Engineer: The target is the UPF0235 protein SAMN05192558_10534 from Actinomycetes: MVFRFGVRVKPGARKSKVGGRWTDALVVAVAAPAVEGKANEAVRRALAAAFGVRRQDIHIVTGDRGRDKVVEIDPPPDDAKSTLDRLLDER

The starting antibody Fv, numbered sequentially along its heavy (H:) and light (L:) chains, is: VH: QVQLQESGPGLVKPSQTLSLTCSFSGFSLSNVVNGVGWIRQPSGKGLEWLAHIDGEDKKYYNPSLKSRLTISKDTSKNQVSLKITSVTAADTAVYFCAHLGLYYQSFDYWGQGTLVTVSS VL: DIQMTQSTSSLSASVGDRVTITCRASQSIYHMLNWYQQKPGKAVKLLIYYTDKLQSGVPSRFSGSGSGTDYTLTISSLQQEDFATYFCQQSGRSSLTFGQGTKLEIK

This is the structural model for those sequences.
Amino acid sequence: MVFRFGVRVKPGARKSKVGGRWTDALVVAVAAPAVEGKANEAVRRALAAAFGVRRQDIHIVTGDRGRDKVVEIDPPPDDAKSTLDRLLDER
Amino acid sequence: QVQLQESGPGLVKPSQTLSLTCSFSGFSLSNVVNGVGWIRQPSGKGLEWLAHIDGEDKKYYNPSLKSRLTISKDTSKNQVSLKITSVTAADTAVYFCAHLGLYYQSFDYWGQGTLVTVSS
Amino acid sequence: DIQMTQSTSSLSASVGDRVTITCRASQSIYHMLNWYQQKPGKAVKLLIYYTDKLQSGVPSRFSGSGSGTDYTLTISSLQQEDFATYFCQQSGRSSLTFGQGTKLEIK
């Protein structure tokens, strides 16, 4: 069972933040540079903290090299959809 | 305006290879993230996902058909192709290509479909 | 593979009716459920994605709900143009599967 959603990454932020909407995607700002691999690990850490899961439960399904990513949580927390909906509605 | 157009042979004999091409306008394959894929529908029946290919050239196949399927894309021609080997009458269907939406693996734009009949 | 079951293959209704179409997954798909409309001779149209999100250009009389294994598409006041076949589709795995469809017919 997996929980899958879209992410728009903003690399090079002053500090990490998960919240806000870019089209249908959750915005993830990370301090890591836009260097392959470093940003992806920062995204996984930020999402793990925001959803209350382990980093190893977060997988990037598509968009390893791009700012637009499809991400999944496996196993998902019971509150995954309500958490995502709240985070999408933040400014 | 996003449009997808299937091109196929119409009629294929059993045991041959079925080749399909999807051409696009209104978007570039270089900008696709989640993918472009193929779905088929036998007459009077439901929809069956066959395969899709994402923007990083990862290929996803229906596991029940994987041994017979090959999907590829040509970004310079803005085309995605599907081959199905060793066809039988069970492969007679309308074949659709469709775009997978950016984030949720929903098929948000579809072609009109092309009928392929497998018959002696 | 996740099997998708639409228990009703055909449903009769009148213009103005409230219609509910159901879809069941063989295991939890965690809201990764999409709805499509198909009319003869027309391209398939995405209606609802991610359980309850309305695709651009789709009338607000369409809505979706559900969780776990059980999902519904609702048409709040049926219009003449809504007579069509409706499919659910799951995207909770790398394998994508559709329900067999529910044909909505004029009563």

Analyst: All structures and binding effects here are predictions from modelled interfaces, not measurements.

Engineer: How would you characterise the effect of L:D52->Y, in CDR-L2?

Analyst: The starting design has no reliable pose, so the aspartate's contacts are unknown. The prediction is unfavourable: binding suffers. The mutant cannot be placed reliably either, leaving the cause unclear.

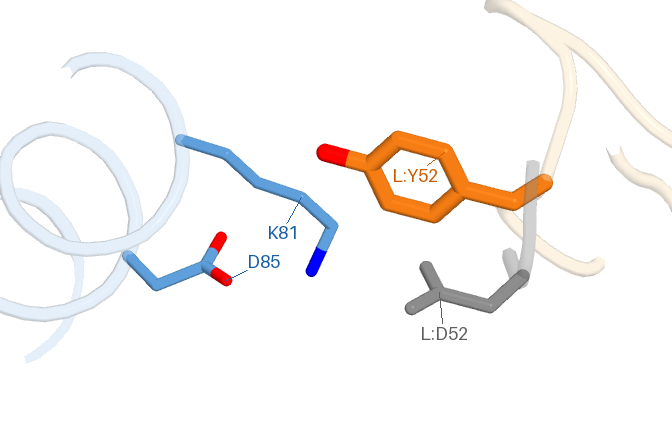
L:D52->Y is shown with target K81 and D85, with the old side chain gray, the new one orange and target residues blue. Throughout, dashed lines are the polar contacts of just the one model drawn; the discussion ignores those that don't recur across predictions.

Engineer: What is the impact of H:Y103->H in CDR-H3 together with L:D52->L?

Analyst: Neither original residue has known contacts. Predicted binding strength decreases. The pose remains uncertain and neither mutation can be singled out, so the starting design stays the running best.

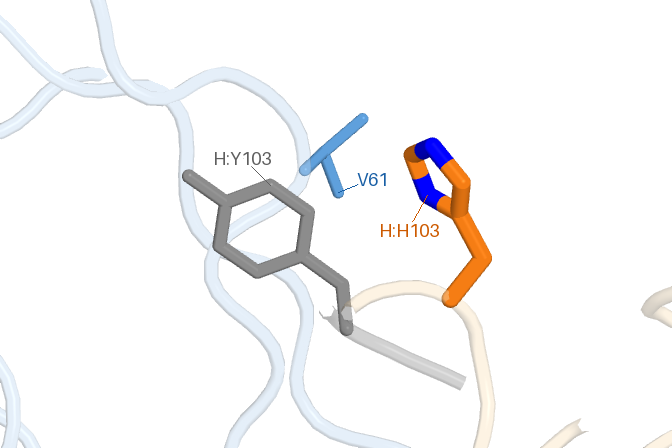
H:Y103->H is shown with target V61, with the old binder laid onto the new pose.

Engineer: Is L:M32->Q in CDR-L1 with L:K53->R in CDR-L2 a gain, a loss or neutral?

Analyst: Again, the old contacts are unknown. It is a large predicted gain, and both mutations are carried forward. A defined pose emerges, in which L:Q32 hydrogen-bonds to the backbone of target V2 and R4 and lies against F3. L:R53 bonds to the backbone of target D24, though it sits near the like-charged target R21. Glutamine's amide can both donate and accept hydrogen bonds, which probably suits exposed backbone, but the two mutations share the credit.

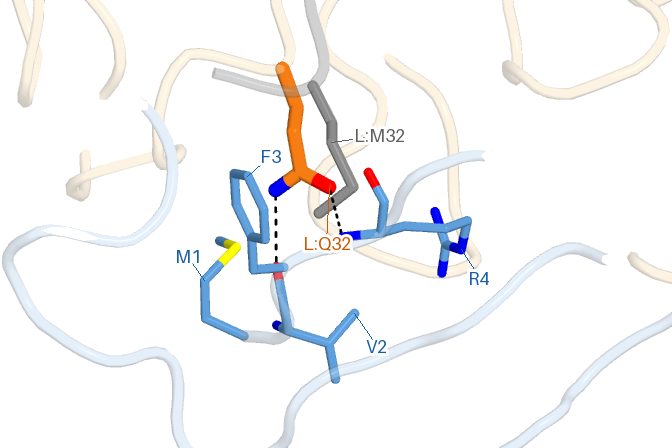
L:M32->Q is shown with target M1, V2, F3 and R4.

Engineer: What follows from L:Y50->W in CDR-L2?

Analyst: The tyrosine touches target F3, K81 and L84 and hydrogen-bonds to the R4 backbone. The predicted answer is decline. Tryptophan touches target F3 and R4 but gives up that bond and both helix contacts, K81 and L84. The site probably suits tyrosine's hydroxyl and smaller ring.

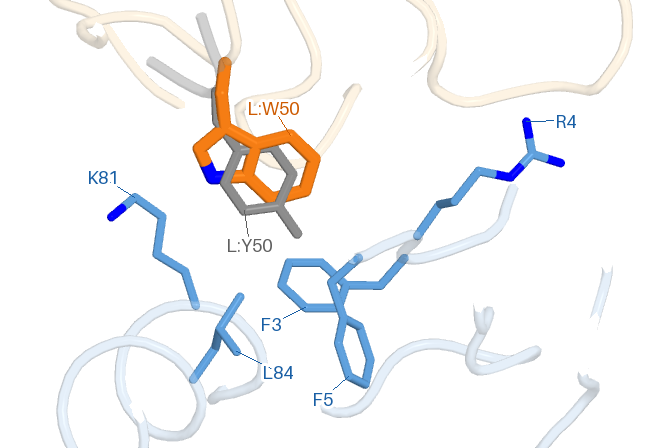
L:Y50->W is shown with target F3, R4, F5, K81 and L84.

Engineer: How does L:I29->T in CDR-L1 compare with the running best?

Analyst: The isoleucine only grazes target M1. The mutant falls short in predicted affinity. Threonine is just as peripheral, but L:G92 loses its backbone bond to target V2, and L:R93 leaves target M1 for salt bridges with E72 and D74. The isoleucine may help shape the neighbouring loops.

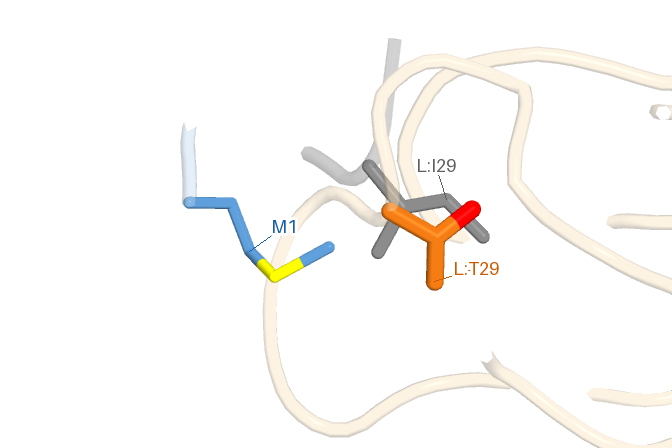
L:I29->T is shown with target M1.

Engineer: Does H:Y103->F, combined with L:H31->Y in CDR-L1, improve binding?

Analyst: H:Y103 rests against target G6, D24, A25 and D68, hydrogen-bonding to the last, while L:H31 touches target K81. No, predicted binding is far worse. Phenylalanine loses the hydrogen bond and trades target D24 for W22, while L:Y31 still touches K81. The light chain also loses a contact with target M1 and the L:G92 bond to V2. The missing hydroxyl or the larger ring at L:31 could contribute, but their effects cannot be separated.

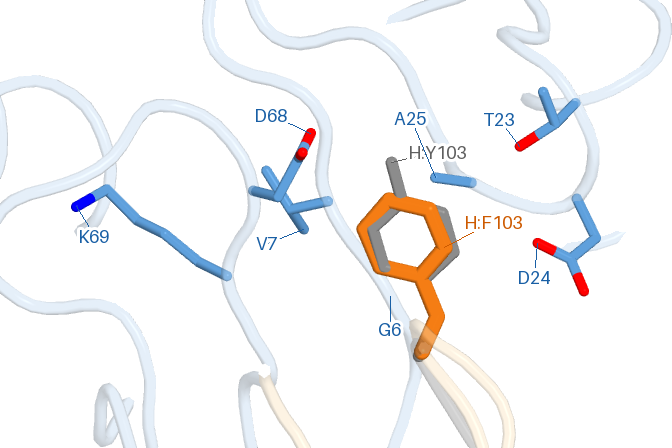
H:Y103->F is shown with target G6, V7, T23, D24, A25, D68 and K69.

Engineer: How would you characterise L:Y30->V, in CDR-L1?

Analyst: The tyrosine lies against target M1 and P76. The prediction is neutral: binding is essentially unaltered, and the running best stands. Valine touches target M1 and F3, so a smaller hydrophobic group seems sufficient. The L:G92 bond to target V2 disappears here too, suggesting that its loss alone need not be costly.

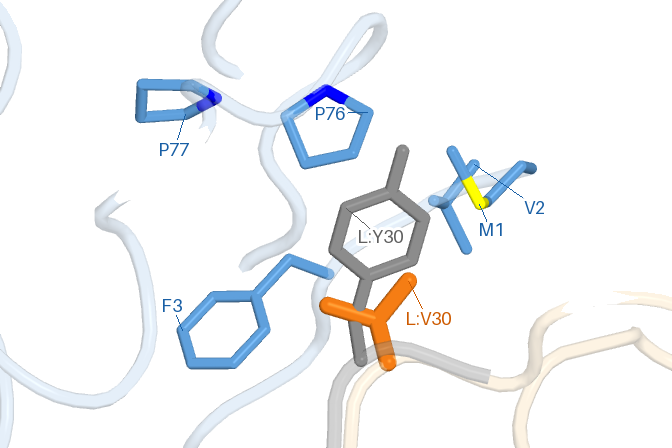
L:Y30->V is shown with target M1, V2, F3, P76 and P77.

Engineer: What does L:Q32->L do to binding strength?

Analyst: The glutamine bonds to the backbone of target V2 and R4 and touches F3. Predicted binding strength decreases sharply. Leucine keeps the F3 contact, but its side chain cannot form hydrogen bonds, and L:Y50 also loses its bond to target R4. This suggests that the position needs polar pairing with the backbone as well as packing.

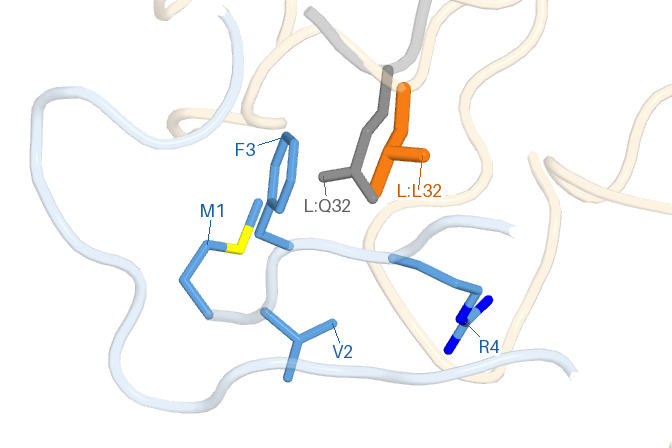
L:Q32->L is shown with target M1, V2, F3 and R4.

Engineer: Would you label L:Q32->W with L:Y50->F a gain, a loss or neutral?

Analyst: Both original residues touch target F3 and bond to the R4 backbone, and the glutamine also bonds to V2. It is a large predicted loss. Tryptophan keeps a bond to target R4 but loses V2 and F3. Phenylalanine preserves the tyrosine's packing without its hydrogen bond. A thinner network of backbone bonds is the likely cause, though neither mutation is isolated.

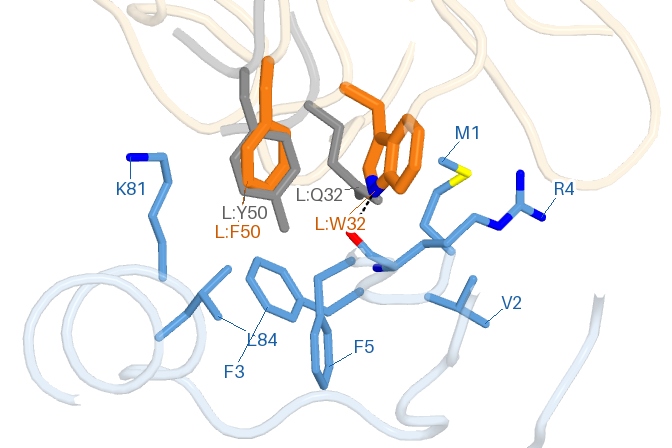
L:Y50->F and L:Q32->W are shown with target M1, V2, F3, R4, F5, K81 and L84.

Engineer: Briefly, what is the binding consequence of H:Y104->F in CDR-H3?

Analyst: The tyrosine contacts target F5 and D24 and bonds to the D24 backbone. Essentially none is predicted, so tyrosine stays. Phenylalanine keeps target F5 and exchanges D24 for L84. The ring probably matters more than the hydroxyl, or the new hydrophobic contact compensates.

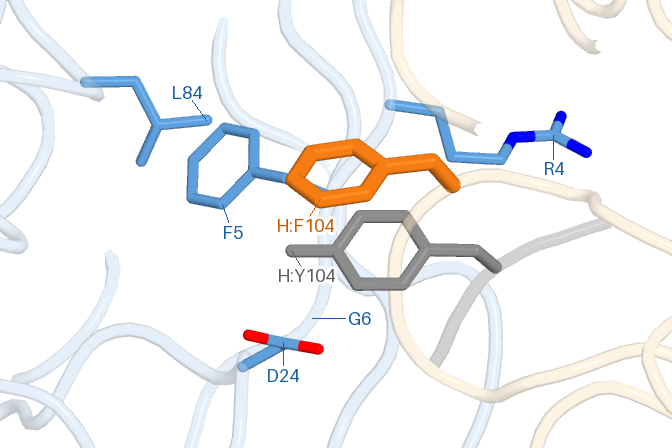
H:Y104->F is shown with target R4, F5, G6, D24 and L84.

Engineer: How does H:V33->I in CDR-H1 compare with the running best?

Analyst: The valine touches target T62. The mutant outperforms the running best in predicted affinity and replaces it. Isoleucine keeps T62 and also reaches target D68, so its extra carbon may fill space at the interface. Elsewhere, H:E56 is no longer close to the like-charged target D64, which may help, although L:R53 loses its bond to target D24.

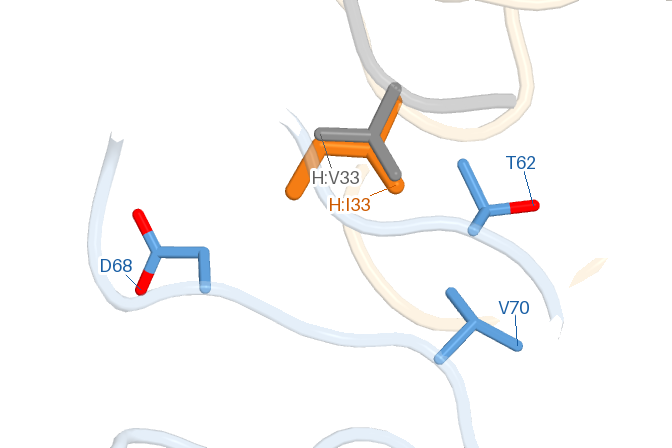
H:V33->I is shown with target T62, D68 and V70.

Engineer: Does L:Y30->W improve binding?

Analyst: The tyrosine sits against target M1 and P76. No, it makes predicted binding far worse. Tryptophan keeps both contacts and adds target P77 and D78, while H:E56 again approaches target D64. The L:G92 bond to target V2 is lost, but that was tolerated with valine. The contacts do not settle the cause, though the bulkier ring may shift the fit.

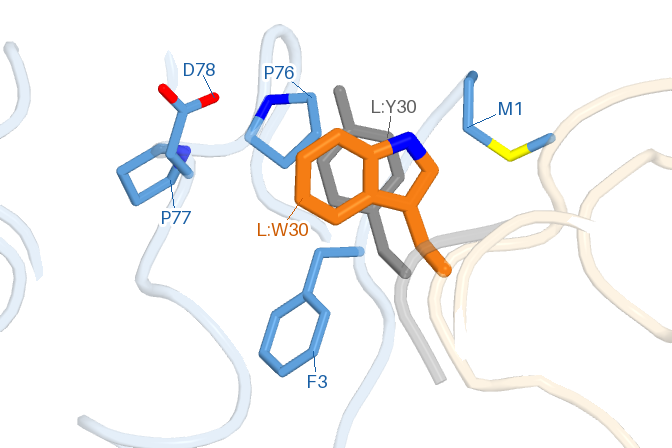
L:Y30->W is shown with target M1, F3, P76, P77 and D78.

Engineer: What is the impact of L:S28->Y in CDR-L1 plus L:R93->I in CDR-L3?

Analyst: The serine just brushes target M1, and the arginine lies against it. Computed binding strength decreases greatly. Both replacements make much the same contacts as before. H:E56 moves near target D64 again, but little in the contacts explains a drop this large.

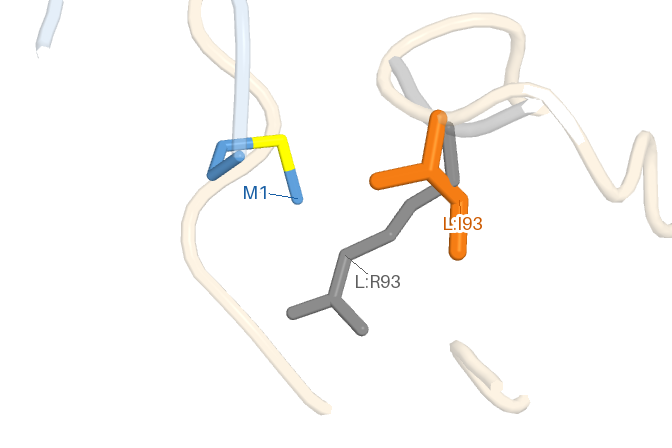
L:R93->I is shown with target M1.

Engineer: Is H:G101->S in CDR-H3 a gain, a loss or neutral?

Analyst: The glycine has no consistent contact with the target. It is a predicted gain, and this mutant becomes the running best. Serine has no consistent contact either, but the H:L102 backbone now bonds to target R4, and H:Y103 reaches target V70. In exchange, H:I33 leaves target T62, and the bonds from H:Y103 to target D68 and from H:E56 to the target D64 backbone disappear. Serine is less flexible than glycine, so it may act by steadying the loop.

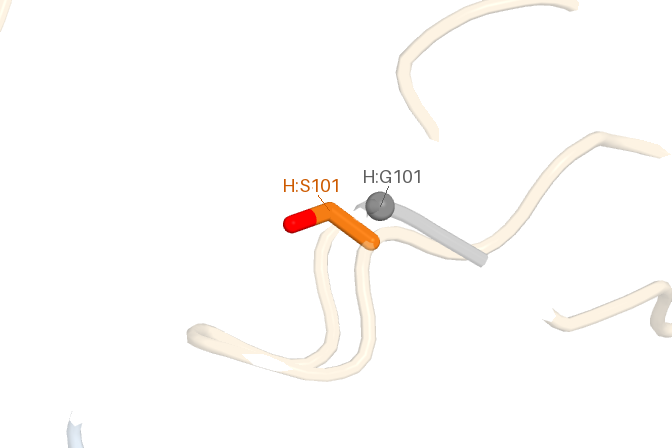
H:G101->S is shown with no target residue close enough to be drawn.

Engineer: How would you characterise H:D54->S, in CDR-H2?

Analyst: The aspartate makes only glancing contact with target T62. The prediction is neutral: binding is about the same, so aspartate stays. Serine makes no lasting target contact, suggesting that this position contributes little.

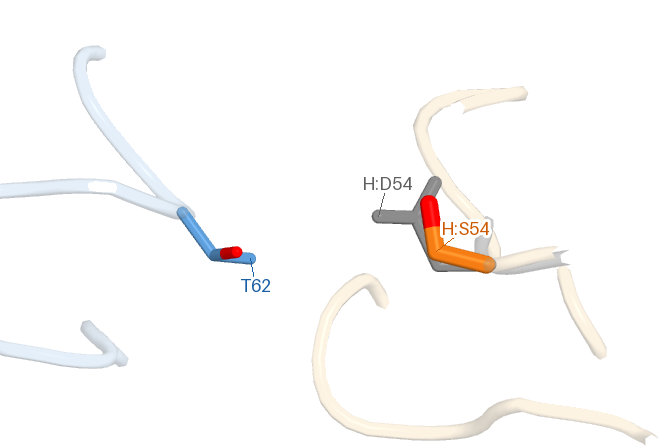
H:D54->S is shown with target T62.

Engineer: Which design is best overall?

Analyst: It carries L:M32->Q, L:K53->R, H:V33->I and H:G101->S. It is predicted to bind far better than the start, with a confidently modelled interface. Its sequence is: VH: QVQLQESGPGLVKPSQTLSLTCSFSGFSLSNVINGVGWIRQPSGKGLEWLAHIDGEDKKYYNPSLKSRLTISKDTSKNQVSLKITSVTAADTAVYFCAHLSLYYQSFDYWGQGTLVTVSS VL: DIQMTQSTSSLSASVGDRVTITCRASQSIYHQLNWYQQKPGKAVKLLIYYTDRLQSGVPSRFSGSGSGTDYTLTISSLQQEDFATYFCQQSGRSSLTFGQGTKLEIK

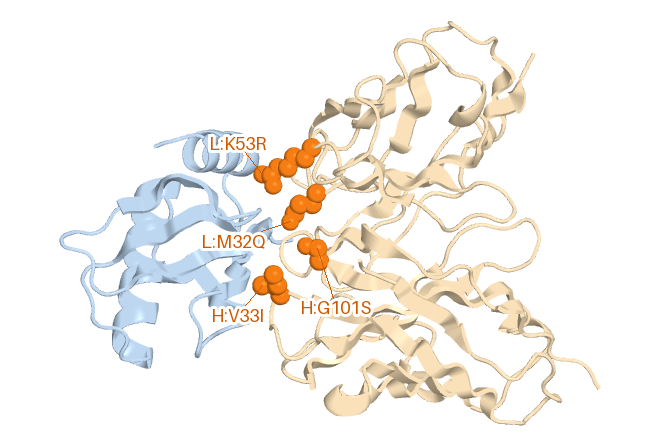
The whole final complex is shown with the target pale blue, the binder pale orange and the side chains that differ from the start as orange spheres.

Engineer: What does this target want from a binder?

Analyst: The predictions favour hydrogen bonds to the backbone of target V2 and R4, with packing around F3. Glutamine at L:32 and tyrosine at L:50 supply both. CDR-H3 adds bonds to target R4 from H:Q105 and the H:L102 backbone, and sets the aromatic H:Y103 against target G6, D24, A25 and V70. Either tyrosine or phenylalanine at H:104 covers target F5. On the target helix, K81 and D85 form salt bridges with L:D52 and L:R53 respectively, though their separate value is unknown.

The predictions also favour isoleucine at H:33 and L:29 and serine at H:101, the last two probably for loop shape, and they accept tyrosine or valine at L:30. They argue against tryptophan at L:30 or L:50 and against trading the L:32 amide for a hydrophobic side chain. Touching more of this target does not by itself improve predicted binding.